# A minibinder against a Streptomyces recombinase family protein

The target is a recombinase family protein from Streptomyces, and the sequence used may be a single domain of it.

Target sequence: MTEQVHGYMRAYPGTPDDEIEADQERMRAWAVGRGWELVEVHEETAEGSLAALDELVEALGRTGARSVLVPSFQHLGTNLVLQAHLVDHLLWTRGAEVHSVGAPR

The site is mostly helical. One stretch of the target supplies V81, L82, H85, L86, D88, H89, W92, T93 and R94, and another supplies L50 and L53. Loops add E47, G48, S49 and N79.

The binder has 83 residues and meets the site mainly through its helices 1 and 4.

Starting binder: MKEEEKEFFRRLFRVFGLSEEDFEALISSSGDFDEAWRRFKEIARSLLEGLVKAGVVSEEDARMIMELYEVRRRRFRRRNILQ

Structure prediction before any mutation:
């Protein structure tokens, strides 16, 4: 009954633990505010890796979730080209829409 | 080429902002999906190299984008095998 959603974020080496925790909490609070259940947050831990993105795509297939939360669009990439490709990838593979829970862009 | 296969490439062209005419040229010049895929990769690699030289994307980001295309192709082909 409750809409399930997934989170996606970058947590590269050197990122302060409190910054990671704040981003996780921001996504959780945003989901709660909509009556949604944040079932899992998928974290990229190495630059240049898409392992967490691959996990996210598989998890979306298992849950049927249609929404993905990010702390900001910069967690998809530091340039608009990469951001556009990742948003399109999630839409193409699973019909999932991406929501930024922080700044609008 | 099947309609689903054409739509696969149309979507990829749209992500880059490439024209419908460029898409039609790829489709009309390719005998099957695998040939169209090889040609698409050449187009995408060339465009990404230009964006890297212009400073719009990093080399690492360009590699990630090419990997996304490969993931998409593998998932598309897997679905067609199961059908």
């Amino acid at each position: 009954m409750t809409e399930q959603v997934h989170g996606y974020m970058r947590a590269y080496p050197g990122t302060p633990d409190d910054e990671i925790e704040a981003d996780q909490e921001r996504m959780r609070a945003w989901a709660v505010g909509r009556g949604w259940e944040l079932v899992e947050v998928h974290e990229e831990t190495a630059e240049g890796s898409l392992a967490a993105l691959d996990e996210l795509v598989e998890a979306l297939g298992r849950t049927g979730a249609r929404s993905v939360l990010v702390p900001s669009f910069q967690h998809l990439g530091t340039n608009l080209v990469l951001q556009a490709h990742l948003v399109d990838h999630l839409l193409w593979t699973r019909g999932a829409e991406v929501h930024s829970v922080g700044a609008p862009r | 080429m099947k309609e689903e296969e054409k739509e696969f490439f149309r979507r990829l062209f749209r992500v880059f902002g490439l024209s419908e005419e460029d898409f039609e040229a790829l489709i009309s010049s390719s005998g099957d999906f695998d040939e169209a895929w090889r040609r698409f990769k050449e187009i995408a690699r060339s465009l990404l190299e230009g964006l890297v030289k212009a400073g719009v994307v990093s080399e690492e980001d360009a590699r990630m984008i090419m990997e996304l295309y490969e993931v998409r192709r593998r998932r598309f082909r897997r679905r067609n095998i199961l059908q």

All structures and binding effects here are model predictions, and experiments could show something different. Substitutions are always in the binder. Each variant is built on the running best, initially the starting binder, and compared with it.

## The surface around target W92

R72F replaces an arginine in helix 4 that forms a salt bridge with target D88 and lies against target H89 and W92. If the binder takes on R72F, its predicted engagement with the target is severely impaired. The model cannot place this variant reliably. A rigid, nonpolar ring may be a poor match for a spot bordered by an aspartate and a histidine.

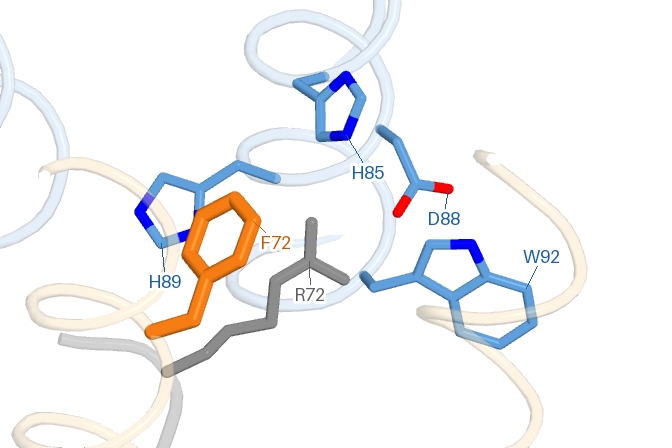
R72F beside target H85, D88, H89 and W92, with the old side chain in gray, the new one in orange and target residues in blue. Only one of the repeated predictions is pictured each time, with dashes for its possible hydrogen bonds; a bond that most other predictions lack is treated as absent in the text.

R75P, a turn further along, removes an arginine that pairs with target E58 but also sits near the positive charge of target R94. What R75P does, basically, is cut predicted binding sharply. No dependable pose emerges. Proline lacks the backbone NH that a helix needs for hydrogen bonding, so it probably distorts helix 4.

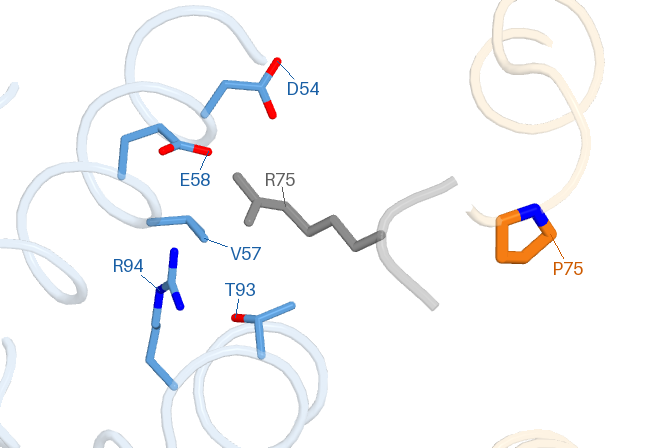
R75P, with the variant laid onto the earlier design's pose, near target D54, V57, E58, T93 and R94.

E7Q neutralizes a glutamate in helix 1 that has no lasting contact with the target. Computationally, the binder carrying E7Q binds comparably to the running best. The glutamine also stays clear of the target, which likely explains the indifference. The substitution is not kept.

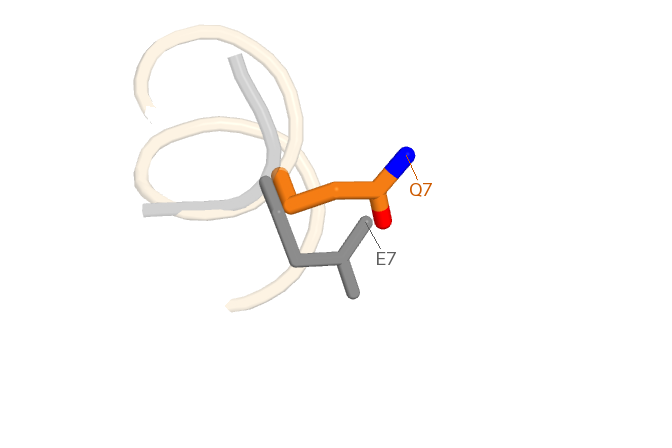
E7Q, with no target residue close enough to be drawn.

R72M again replaces the arginine that touches target D88, H89 and W92. Here R72M lowers predicted binding greatly, and the binder's placement is uncertain. Methionine has much of arginine's length and flexibility, so its result, alongside that of phenylalanine, suggests that nonpolar packing alone is not enough at this position.

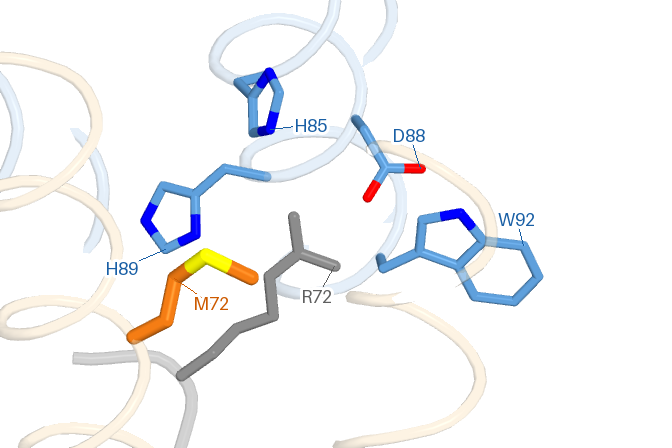
R72M beside target H85, D88, H89 and W92.

## Along binder helix 4

E60Y changes a glutamate near the start of helix 4. It rests on target G48 and hydrogen bonds to its backbone, but lies close to the like charge of target E47. With the running best as the baseline, E60Y lowers predicted affinity by a wide margin. There is no trustworthy pose to inspect. The charge repulsion would be gone, but a broad ring may fit badly against this loop.

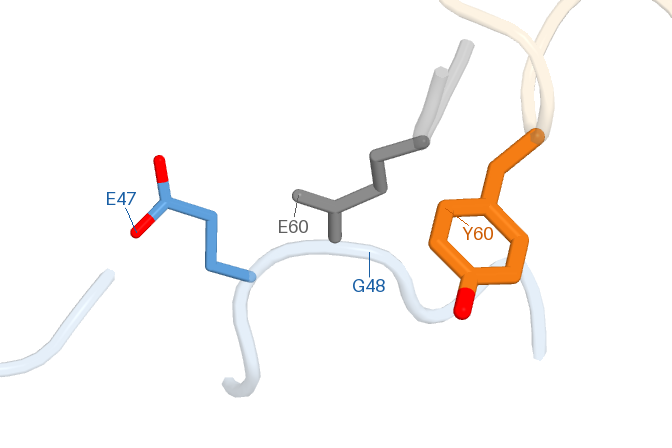
E60Y beside target E47 and G48.

I65V takes one carbon from an isoleucine that packs against target L82 and H85. If the binder takes on I65V, its engagement is expected to be badly impaired. The model no longer settles on a binding position. For so small a change, this suggests that the full reach of isoleucine is needed to fill the space.

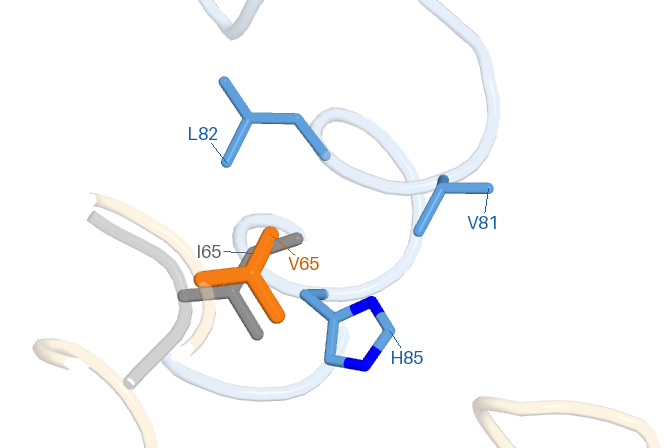
I65V beside target V81, L82 and H85.

R75E reverses the charge of the arginine lying between target E58 and R94. What R75E does, according to the model, is boost binding. Binder E75 packs on target W92, while binder R79 gains a hydrogen bond to the backbone of target T93, despite coming near target R94. The new contacts and the relief of repulsion at position 75 plausibly outweigh the lost salt bridge with target E58. This variant becomes the running best.

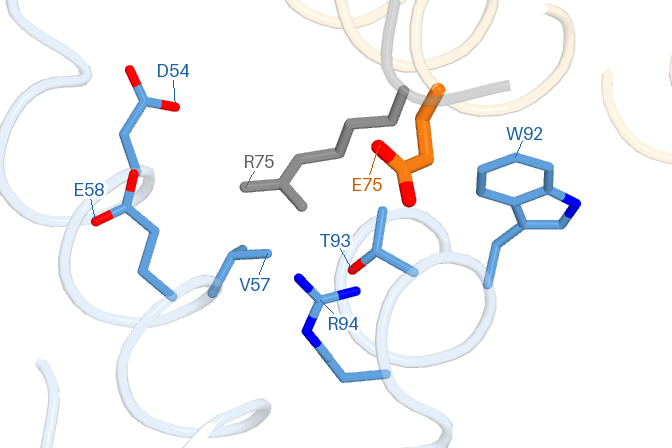
R75E among target D54, V57, E58, W92, T93 and R94.

R11K and R72H together replace two arginines, in helices 1 and 4, that each form a salt bridge with target D88 and lean on target W92. Computationally, the binder carrying both binds very unfavorably compared with the running best. Its pose is unresolved. Lysine keeps the charge but lacks arginine's flat guanidinium group, and histidine is shorter and mostly neutral. Either could be responsible.

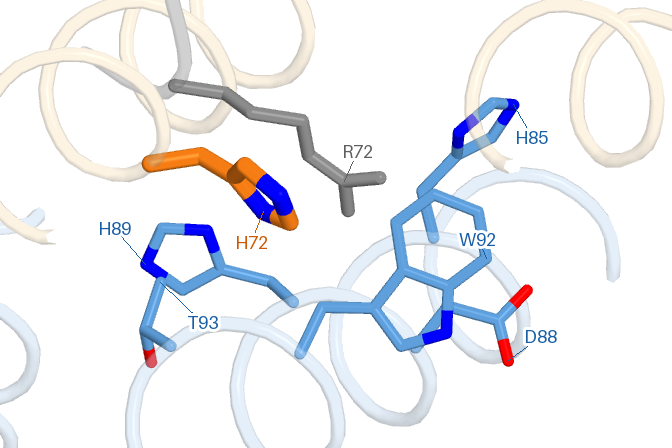
R72H, made together with R11K, beside target H85, D88, H89, W92 and T93.

## Target H85 and the G48 loop

F16Y adds a hydroxyl to the helix 1 ring that rests on target H85. It comes with L68Q, which replaces a helix 4 leucine nestled among target L50, H85, L86 and H89. Here the pair lowers predicted binding steeply, and no reliable complex results. Burying a polar amide among leucines is a likely cost, although its effect cannot be separated from that of the tyrosine.

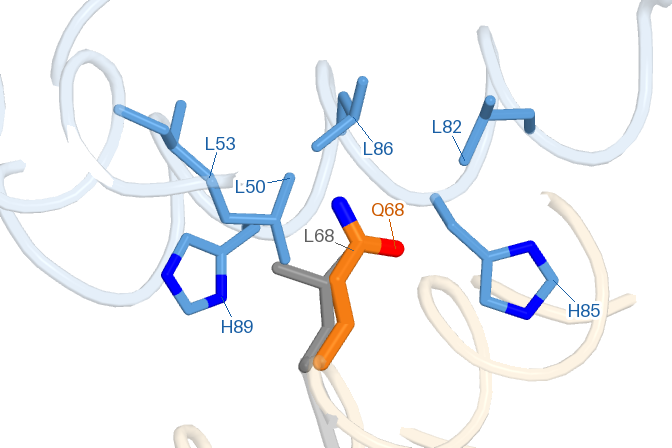
L68Q, made together with F16Y and laid onto the earlier design's pose, among target L50, L53, L82, H85, L86 and H89.

E60M returns to the glutamate that hydrogen bonds to target G48 and sits near target E47. With the running best as the baseline, E60M raises predicted affinity greatly. The methionine packs on both loop residues. An uncharged, flexible chain probably removes the repulsion while molding to the loop in a way tyrosine cannot. The gain comes despite losing the hydrogen bond, along with the contacts of binder L51 with target V81 and binder V71 with target H89. The running best now carries E60M and R75E.

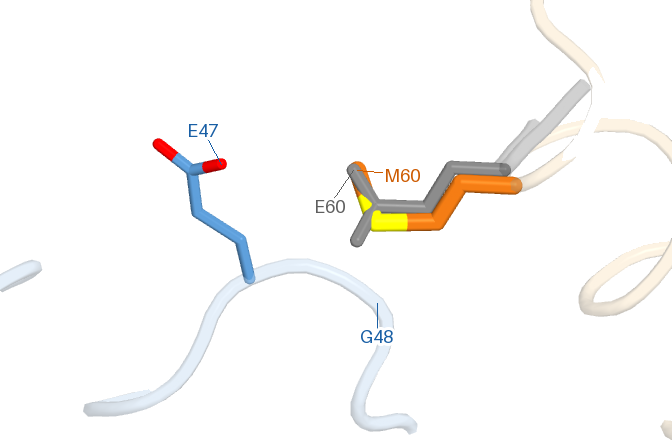
E60M beside target E47 and G48.

F16W enlarges the ring on target H85, and R72W accompanies it, replacing the arginine on target D88 and W92. If the binder takes on both, its engagement will likely be impaired. Binder W16 reaches target V81 as well as H85. Binder W72 touches target H85, D88, H89 and W92 and hydrogen bonds to H89.

However, neither position 72 nor binder R11 now forms a salt bridge with target D88. Binder M60 also leaves target E47, and binder E75 leaves target W92. The large rings may win local contacts by displacing the rest of the interface. The variant is dropped.

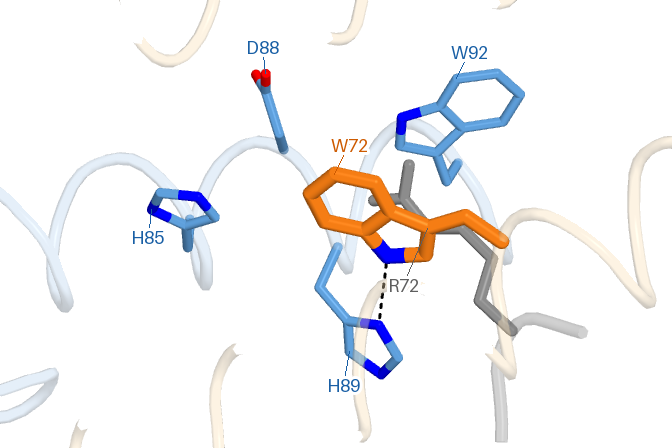
R72W, made together with F16W, beside target H85, D88, H89 and W92.

V15T and V71T each exchange a methyl group for a hydroxyl. Binder V15 packs on target H85 and D88, whereas binder V71 only grazes target H89. What the pair does is reduce predicted binding. Binder T15 hydrogen bonds to target D88, T71 packs on target H89, and binder E67 reaches target L50. Meanwhile T15 no longer packs on target H85, and binder E75 and F76 lose touch with target W92. The new hydrogen bond may not repay the lost packing, though neither threonine can be singled out.

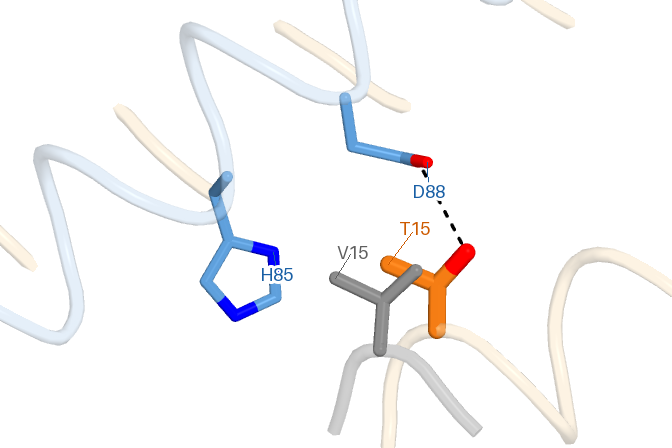
V15T, made together with V71T, beside target H85 and D88.

I65Q puts a polar side chain in place of the isoleucine on target L82 and H85. Computationally, the binder carrying I65Q binds unfavorably compared with the running best. Glutamine keeps both contacts and adds a hydrogen bond to target H85. Nearby, binder V57 shifts from target V81 to N79, and binder M64 loses target L50. Together with the valine result, this suggests that position 65 needs both the size and the nonpolar character of isoleucine.

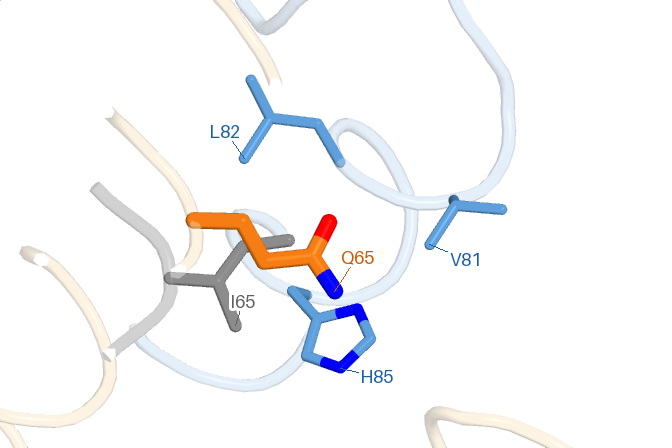
I65Q beside target V81, L82 and H85.

M60Y replaces the methionine lying on target E47 and G48. Here M60Y lowers computed binding drastically. The tyrosine merely brushes target G48 and no longer packs on E47, and added contacts from binder R11 and V71 do not compensate. Tyrosine has now fared poorly against both glutamate and methionine, which points to its shape as the problem.

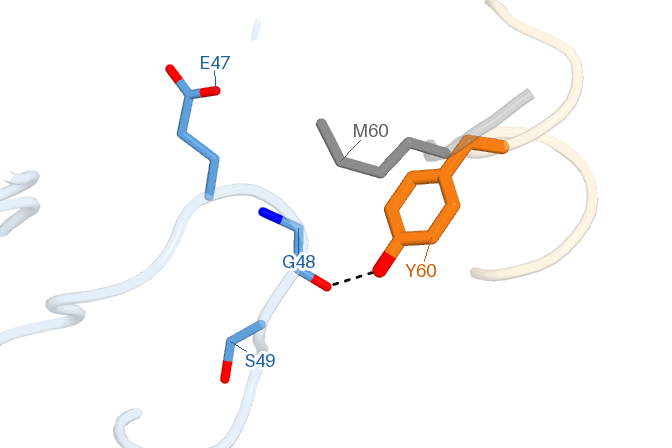
M60Y beside target E47, G48 and S49.

## Target D88, H89 and their neighbors

R11Q changes the arginine that pairs with target D88 and packs on W92. Alongside it, R79S shortens the arginine that hydrogen bonds to the backbone of target T93 near R94. With the running best as the baseline, the pair lowers predicted affinity substantially. Binder Q11 hydrogen bonds to target W92 but makes no salt bridge, and S79 has no steady contact. Losing these polar anchors probably costs more than is gained by easing repulsion with target R94, but their shares are unknown.

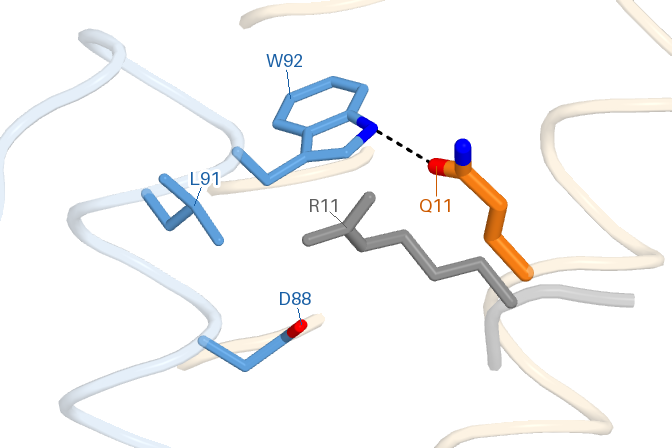
R11Q, made together with R79S, beside target D88, L91 and W92.

F16H replaces the phenylalanine on target H85 with a smaller, polar ring. If the binder takes on F16H, its engagement is predicted to be strongly impaired. The histidine hardly reaches target H85, so lost packing is the likely cause. The tyrosine and tryptophan variants also scored below their running best, but each had a second substitution.

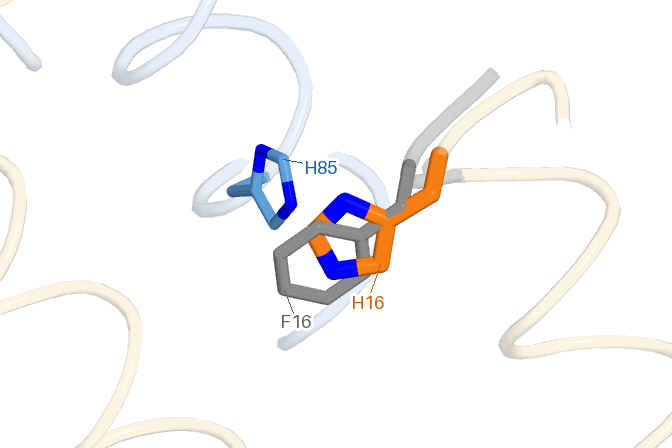
F16H beside target H85.

V57I lengthens a binder loop residue that touches target V81. It is paired with R72Q, which replaces the arginine on target D88 and W92. What the pair does, in the model, is boost binding. Binder I57 stays on target V81, while Q72 keeps its packing on target W92 and trades the salt bridge for a hydrogen bond to target H89. Binder E67 and V71 gain contacts with target L50 and H89 respectively, and binder V15 leaves target H85.

The salt bridge from position 72 is therefore dispensable in this setting. A flexible polar chain, which arginine and glutamine both offer, may be what matters. The credit cannot be divided between the substitutions, and both are kept.

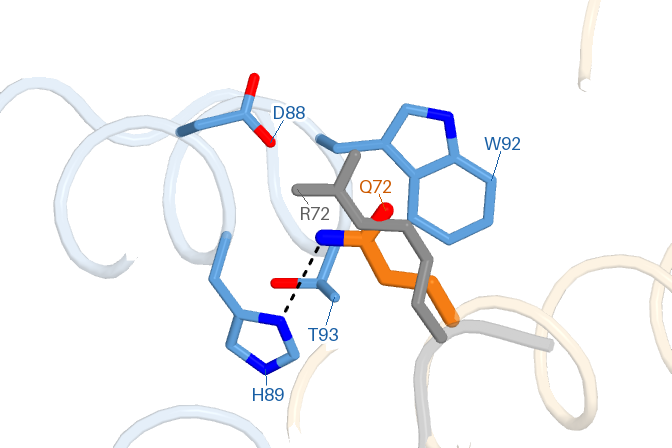
R72Q, made together with V57I, beside target D88, H89, W92 and T93.

## The whole interface

The best design overall carries V57I, E60M, R72Q and R75E. It is predicted to bind far better than the starting binder, and its interface is modelled with confidence. In this complex, binder E75 also forms a salt bridge with target R94.

Final binder: MKEEEKEFFRRLFRVFGLSEEDFEALISSSGDFDEAWRRFKEIARSLLEGLVKAGVISEMDARMIMELYEVQRREFRRRNILQ

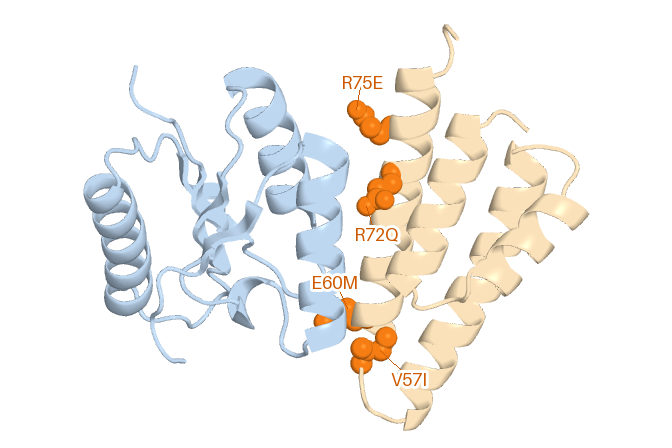
The final complex, with the target in pale blue, the binder in pale orange and side chains that differ from the start as orange spheres.

The predictions favor a well-fitted nonpolar center, with binder F16, M64, I65 and L68 covering target L50, L82, H85 and L86. At one edge, they favor flexible, uncharged methionine at binder position 60 against target E47 and G48. Beside it, binder D61 hydrogen bonds to target N79 and I57 rests on target V81.

At the other edge, the favored design surrounds target W92 with binder F8, R11, Q72, E75 and F76 and supplies polar partners nearby. Binder R11 pairs with target D88, Y69 bonds to target H85 and D88, Q72 to target H89, and R79 to the backbone of target T93. Next to target R94, glutamate is preferred to arginine at binder position 75.

The predictions argue against proline at binder position 75, tyrosine at 60, phenylalanine or methionine at 72, histidine at 16, and a smaller or polar residue at 65. They also suggest that an extra hydrogen bond is a poor trade when it disturbs the surrounding packing.